# Tuning a minibinder against a cAMP-binding domain

Our target is a cAMP-binding domain from Succinivibrio dextrinosolvens, of the kind found in CRP and in regulatory subunits of cAMP-dependent protein kinases.

Target sequence: MKDYLDKVKFSFLFNGISSRELELALDCLRAEDMHFPKGMVIVKEGELCERFGLLISGQLQSTQYDYQGNRSIIQTIEPLQIFNENYCFVHEKSPVNIETVEDSHVLFLKSDIQGSTFPPACSFHRRLLNNLFIIQTHKNVELTQKLECMSKRTTREKLMTFLKLESLKQGAKEFDIRLDRQQLADYLGIERSAMSAELSRMVKEGLIRTRKFHFEII

The site is mostly helical. It runs from R126 past F133 and N140 to M150, flanked by N86, Y87 and V90. Our 65-residue binder lays a long first helix along it, with a second helix alongside.

Starting binder: MANRDDSSEEDRKQRYVERELRKTNKLLRILLNELLNDDGDDDDDDELEEIIEIYEELLERYRRR

Predicted structure:
């Protein structure tokens, strides 16, 4: 009996798959769990991977290093999220490192669903494909919105675009966001100090009000 | 203005997101092909078509060309 089944069954990847089917699905995906201490690189930039991952516990970050060796955090990966699947399934090299930022338990899964490792009549095969498709549609929406913000020319335009999208999502001109200031700067792809300065100017000009996680578009 | 590294770093972060989006879209096409070639019942096909329509609407919002 795999001791991680009680956790991974709550991943959306396995949504609608019974506990009995889950063990079979994991066998078909050639699942292999591994434990990593904090500070390990588990996917290297430039690596061609035949397996994608699902984080069981802990926390990961995808990172890039620039020409001078400066580290940029691109994305944080939380428990029950999958990662690296888009590069593994399309058979392309990872453009980022994926690193543990605390002790982590990771499930590696084979990405060869086109090669058919499932019996043709297996009901959970189609469910897995549907779940992956839904995961990718949500990822598409998130990346599209992020890119819309990042592609604006000025810090103010990036911020106003973000706030307007958030206002639309929440149906209000006044709302809380889930990102602190560093996370918001990371999301927009800008320096925190530049963002904080612009937020202050926007407040002084009467465009917004803000305190901590709270924003109001005036 | 200290240096141009901030602008170059912003461009690099944006190109990464663009690449992620392209790979996500390529994966969506692979998954769609698998779902259409899998001999499911008609109810599954209707659900998939609705998902595709939602996805295409989202892509329309993002078009940059």
């Amino acid at each position: 009996m795999k001791d991680y089944l009680d956790k991974v069954k709550f991943s959306f990847l396995f949504n609608g798959i019974s506990s009995r089917e889950l063990e079979l699905a994991l066998d078909c995906l050639r699942a292999e769990d591994m434990h990593f201490p904090k500070g390990m690189v588990i996917v290297k930039e430039g690596e061609l991977c035949e397996r994608f991952g699902l984080l069981i516990s802990g926390q990961l970050q995808s990172t890039q290093y620039d020409y001078q060796g400066n580290r940029s955090i691109i994305q944080t990966i939380e428990p029950l999220q999958i990662f690296n699947e888009n590069y593994c399934f399309v058979h392309e090299k990872s453009p980022v490192n994926i690193e543990t930022v605390e002790d982590s338990h990771v499930l590696f899964l084979k990405s060869d669903i086109q090669g058919s490792t499932f019996p043709p009549a297996c009901s959970f095969h189609r469910r897995l494909l549907n779940n992956l498709f839904i995961i990718q549609t949500h990822k598409n929406v998130e990346l599209t919105q992020k890119l819309e913000c990042m592609s604006k020319r000025t810090t103010r335009e990036k911020l106003m675009t973000f706030l307007k999208l958030e206002s639309l999502k929440q149906g209000a001109k006044e709302f809380d966001i889930r990102l602190d200031r560093q996370q918001l700067a990371d999301y927009l792809g800008i320096e925190r100090s530049a963002m904080s300065a612009e937020l202050s100017r926007m407040v002084k000009e009467g465009l917004i009000r803000t305190r901590k996680f709270h924003f109001e578009i005036i | 203005m200290a240096n141009r590294d901030d602008s170059s770093e912003e461009d690099r972060k944006q190109r990464y997101v663009e690449r992620e989006l392209r790979k996500t879209n390529k994966l969506l096409r692979i998954l769609l092909n698998e779902l259409l070639n899998d001999d499911g019942d008609d109810d599954d096909d209707d659900e998939l078509e609705e998902i595709i329509e939602i996805y295409e609407e989202l892509l329309e919002r993002y078009r940059r060309r």

Every structure and effect we discuss is computed by comparing predicted complexes, and none is measured. Each round mutates the parent, the best design so far. Mutated residues are always the binder's, and the partners they touch are the target's.

## 1. L31M and Y55Q

We begin with L31, which rests against L132 and F133, and Y55, which lies on T137. Together, L31M and Y55Q are expected to hurt badly. Methionine keeps leucine's partners and adds I113 and Q136, while glutamine only grazes T137 and N140. Losing the aromatic ring may be costly, but we cannot separate the mutations.

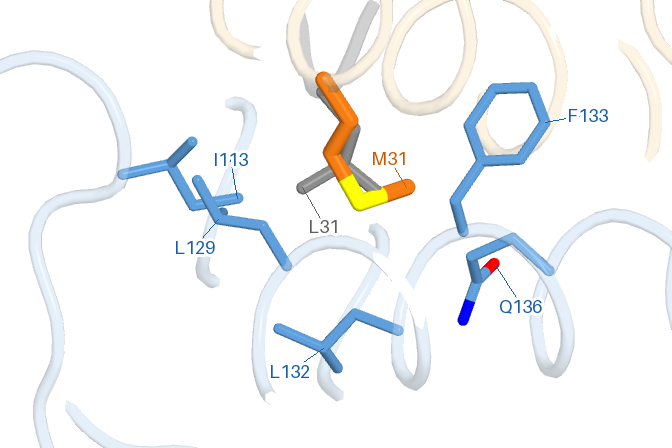
L31M near target L132, F133 and Q136, with the old side chain gray, the new one orange and target residues blue. Only one of the repeated predictions is pictured each time, with dashes for its possible hydrogen bonds; the description keeps to bonds found in a majority of the models.

## 2. L27R and L28E

L27 nestles among E85, N86, F89 and Q136, and L28 meets F133, Q136 and T137. The calculation strongly disfavors making both charged. It finds no reliable placement for the binder, so we have no new contacts to read. Burying charge where leucines sat is a plausible cause.

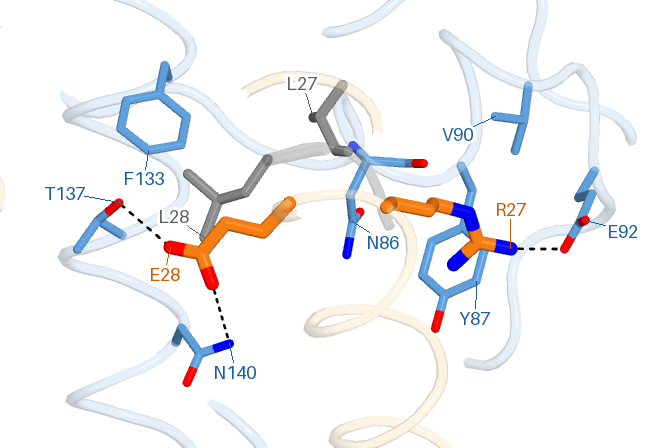
L27R and L28E, with target N86, Y87, F133 and T137.

## 3. R61Q

R61, on the second helix, has no lasting partner. Swapping it for glutamine is expected to make little difference. Glutamine finds no partner either, which probably explains the tolerance. We keep the parent.

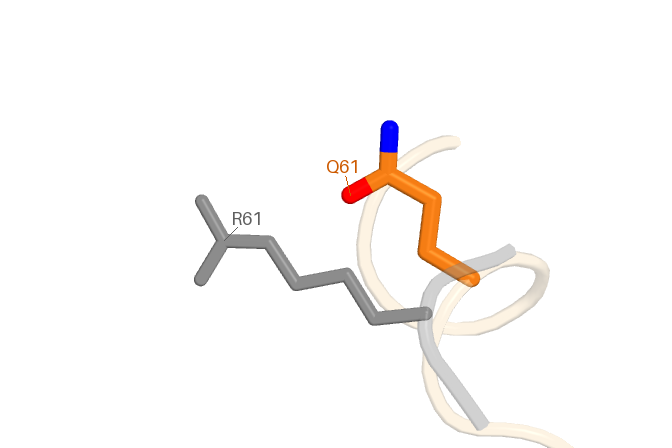
R61Q, with the old binder laid onto the new pose and no target residue close enough to draw.

## 4. Y16H and L48W

Y16 covers I74, P95 and V96, whereas L48 makes no consistent contact. The calculation is indifferent to this pair, so the parent stays. Histidine retains only I74, and tryptophan brushes R126. Perhaps a smaller ring suffices at 16, though the effects could also offset each other.

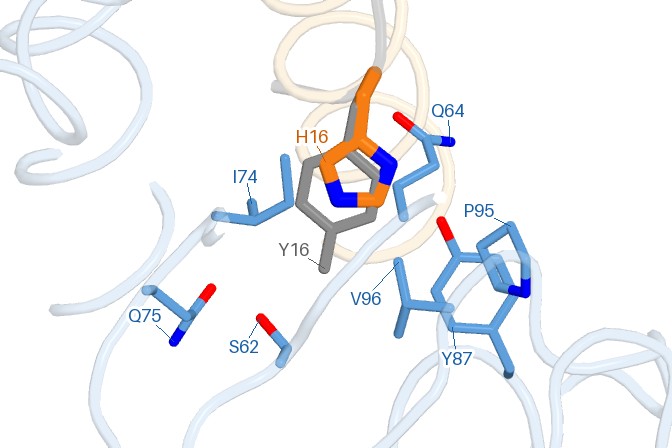
Y16H beside target I74, P95 and V96.

## 5. E20L and T24N

E20 hydrogen-bonds to N86 and Y87, touches L143 and forms a salt bridge with K139. T24 sits against Q136, K139 and N140. These mutations are heavily disfavored. Leucine contacts I74 and Y87, and asparagine hydrogen-bonds to N86 and N140. Leucine cannot replace glutamate's polar bonds, a likely cost, although T24N may contribute.

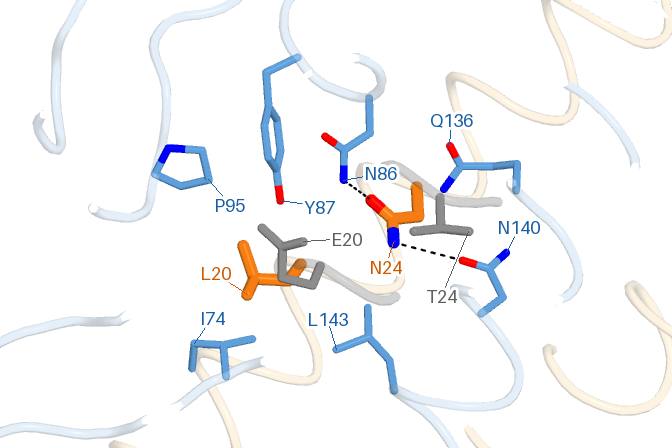
E20L and T24N among target N86, Y87 and N140.

## 6. N25D and Y62I

N25 hydrogen-bonds to N140, and Y62 leans on T144. We expect no real change from this pair, and carry neither forward. Both new side chains merely skim N140, suggesting that the original contacts contribute little.

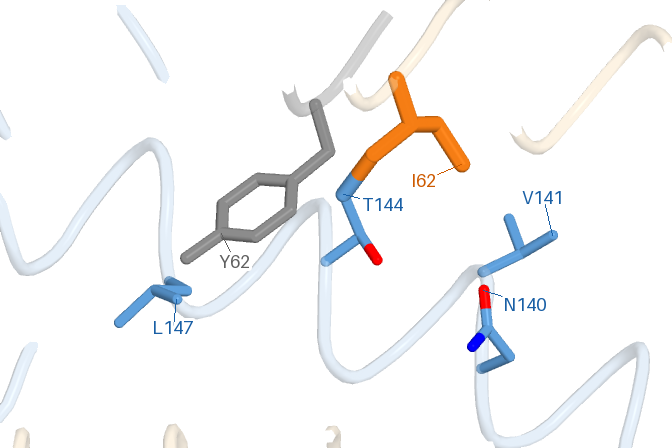
Y62I near target N140, V141 and T144.

## 7. E10F and L27Y

E10 touches I190, and L27 occupies its niche by E85, N86, F89 and Q136. Putting aromatic rings at both is expected to hurt considerably. Phenylalanine reaches M150 and G189, while tyrosine keeps leucine's neighbors. The contacts alone don't explain this, though tyrosine may be too bulky.

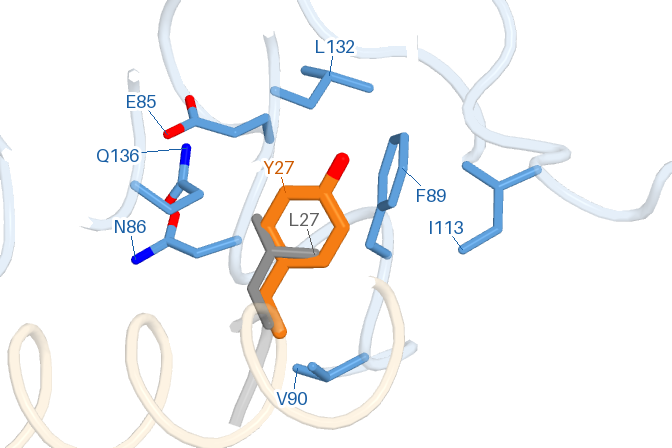
L27Y among target E85, N86, F89 and Q136.

## 8. K23S and N25L

K23 lies along N86 and Y87 and forms a salt bridge with E92, while N25 bonds to N140. The calculation favors this pair, and it becomes the parent. Serine gives up the bridge but hydrogen-bonds to N86, and leucine hardly meets N140. Nearby, binder T24 now bonds to N140, and binder R19 to the backbone of K93. A short serine may let the helix settle better, or leucine may stabilize it.

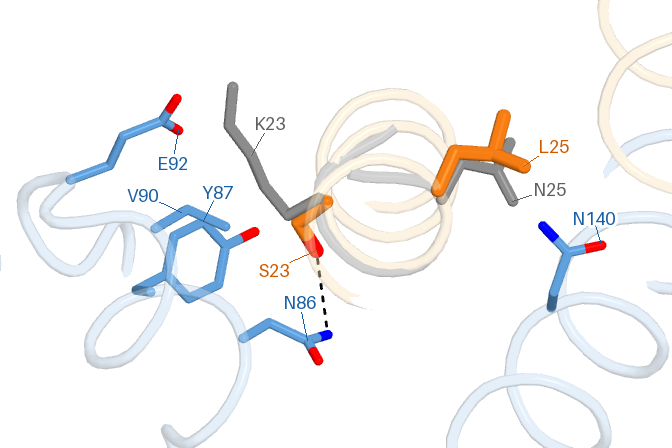
K23S and N25L, with target N86, Y87, E92 and N140.

## 9. T24Y

In our new parent, T24 sits against K139 and hydrogen-bonds to N140. Tyrosine here is expected to hurt a great deal. It touches N86, Q136 and L143 and bonds to K139, but loses N140. More contacts need not mean a better fit: the ring probably crowds a spot suited to threonine.

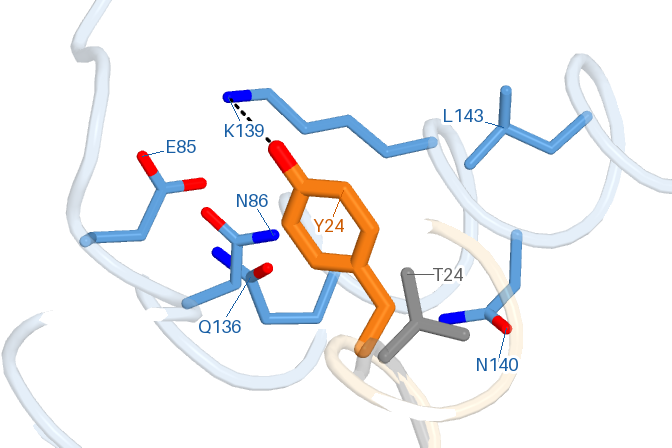
T24Y among target N86, Q136, K139 and N140.

## 10. L28N and I51L

L28 and I51 both rest on F133, and L28 also meets Q136. This combination is strongly disfavored. Asparagine keeps those partners and bonds to T137, while the new leucine touches F133 and I134. As in round 2, a polar residue at 28 may be a poor cover for F133, but neither round isolates it.

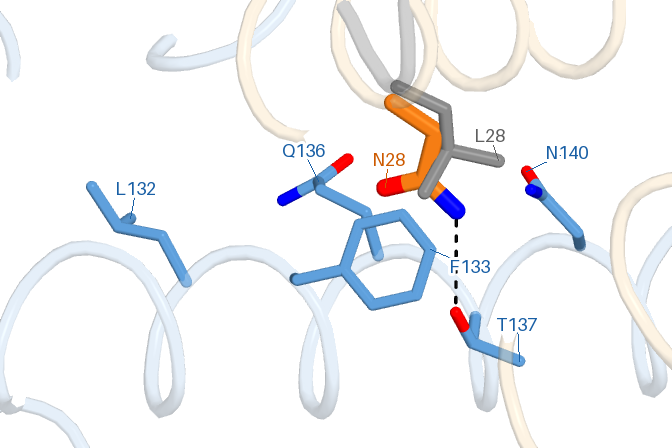
L28N beside target F133, Q136 and T137.

## 11. Y16E and L58Q

Y16 spans I74, P95 and V96, and L58 now lies against T137 and N140. Y16E with L58Q is expected to hurt. Glutamate leaves its hydrophobic patch for Q64, and glutamine only brushes N140 and T144. Histidine at least held on to I74, so lost nonpolar contact is a reasonable explanation, at either position.

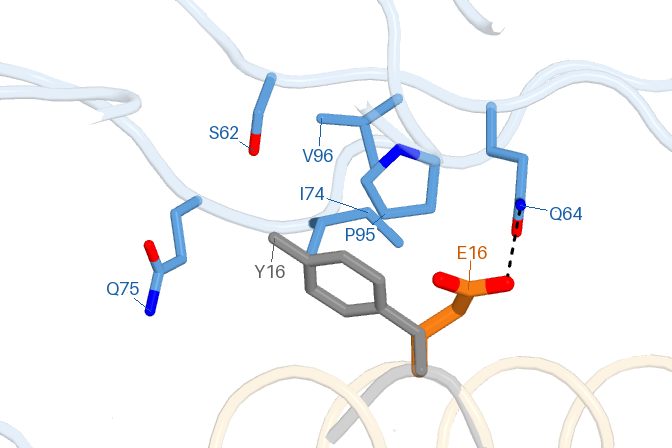
Y16E near target Q64, I74, P95 and V96.

## 12. L21G and L58F

L21 contacts N140 and L143, while L58 contacts T137 and N140. The calculation disfavors these mutations by a wide margin. Phenylalanine keeps its neighbors and adds V141, but glycine scarcely reaches the target. Glycine removes packing and tends to weaken helices, making it the likelier cause, though it is not tested alone.

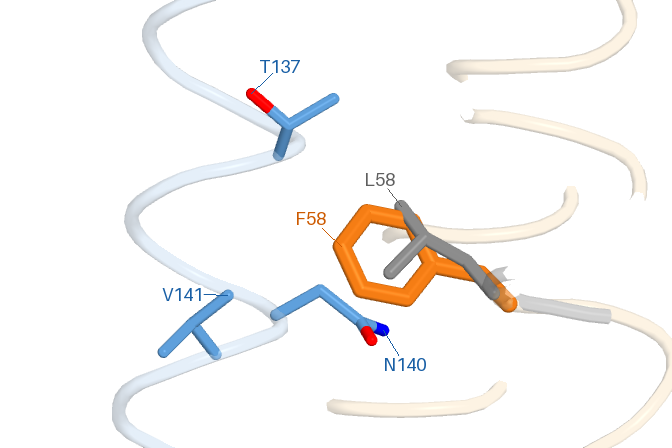
L58F beside target T137, N140 and V141.

## 13. D39Y

D39, at the end of the first helix, has no regular partner. Tyrosine is expected to help, and we carry it forward. It lies against H125 and R126 and hydrogen-bonds to H125, while binder E34 and D38 gain bonds to the backbone of G115. The ring appears to anchor this end on surface that aspartate left unused.

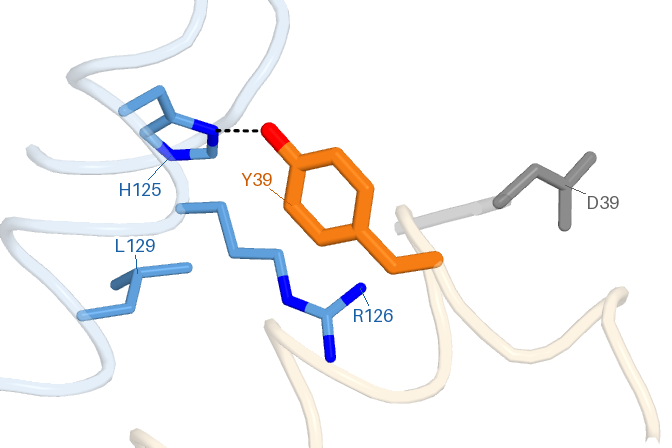
D39Y with target H125, R126 and L129.

## 14. K13R and L35F

K13 touches G189, and L35 touches L129. The pair is neither favored nor disfavored, so the parent stands. Both contacts persist, and arginine adds a bond to the backbone of G189. Each swap preserves the side chain's general character, which may be enough here.

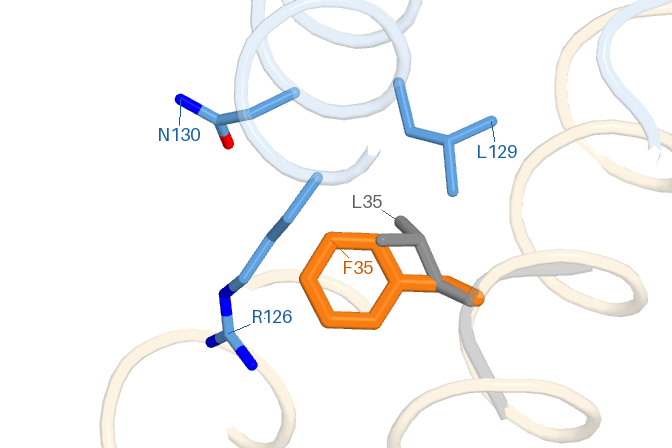
L35F near target R126, L129 and N130.

## 15. Q14E

Q14 lies against L147 and S151. Glutamate is expected to leave things much as they are, and we don't adopt it. It keeps the same partners, presumably because its shape is so similar.

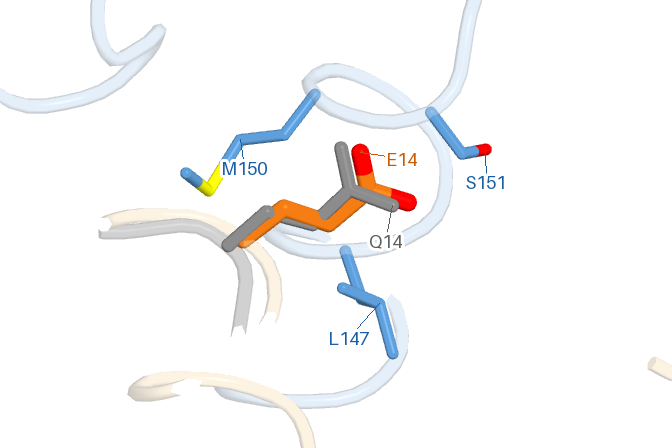
Q14E beside target L147, M150 and S151.

## 16. Q14E and L27F

Now we combine Q14E, again beside L147 and S151, with a mutation of L27, which contacts E85, F89 and Q136. The calculation disfavors the result. Glutamate trades L147 for M150, phenylalanine adds N86 and L132, and binder D45 and E47 lose their salt bridges to R126. Since Q14E alone is neutral, L27F is the likely cause. As with tyrosine, a ring may fit this niche poorly.

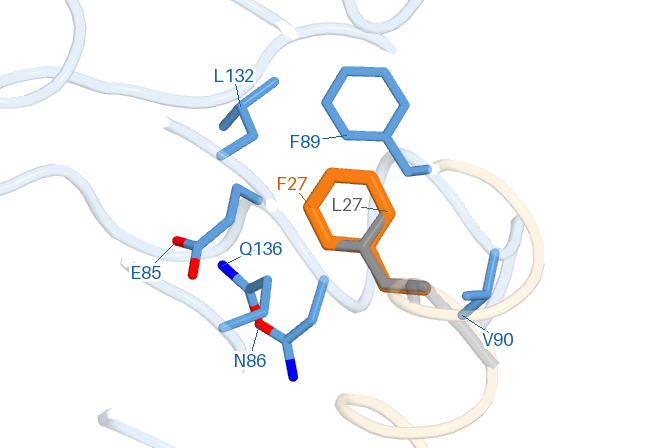
L27F among target E85, F89, L132 and Q136.

## 17. E10G

E10 makes only glancing contact with K158, G189 and I190 in this parent. Removing its side chain is expected to have little effect, and the parent remains. Glycine skims M150 and G189, so the glutamate seems to contribute little.

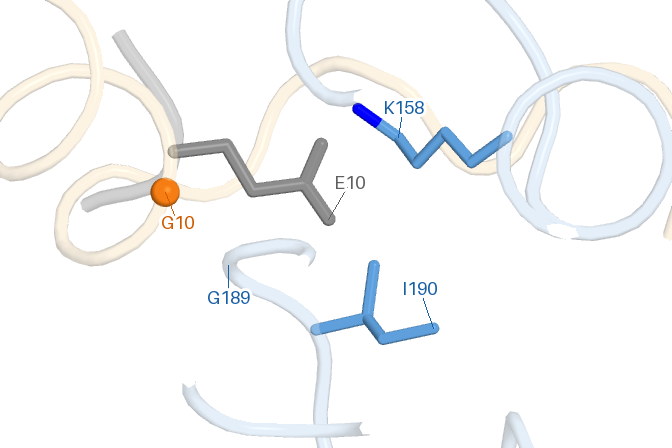
E10G near target K158, G189 and I190.

## What this target wants

The best design comes from round 13 and carries K23S, N25L and D39Y. The calculation strongly favors it over the start and gives it a confident interface.

Final binder: MANRDDSSEEDRKQRYVERELRSTLKLLRILLNELLNDYGDDDDDDELEEIIEIYEELLERYRRR

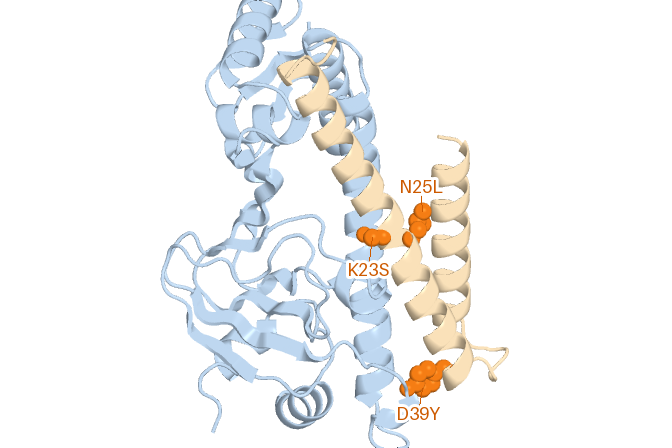
The final complex, with the target pale blue, the binder pale orange and the side chains that differ from the start as orange spheres.

The predictions favor keeping the binder's leucines at 21, 27, 28 and 31, which cover target L143, F89, F133 and L132, supported by I51, Y55 and L58 on the second helix. They also favor the polar residues between them: E20 pairing with target K139, a small S23 bonding to N86, and a compact T24 against N140. Much of this evidence comes from paired mutations, including the gain from S23 with L25.

Toward the ends, the predictions favor a ring at binder position 16 over target I74, and tyrosine at 39 against H125 and R126. Binder positions 14 and 61 accept similar or neutral polar side chains, and 10 tolerates glycine.

The clearest things to avoid are a bulky ring at 24 or 27. Charged or polar replacements for the central leucines, glycine at 21 and loss of the glutamate at 20 also appear only in designs that the calculation strongly disfavors.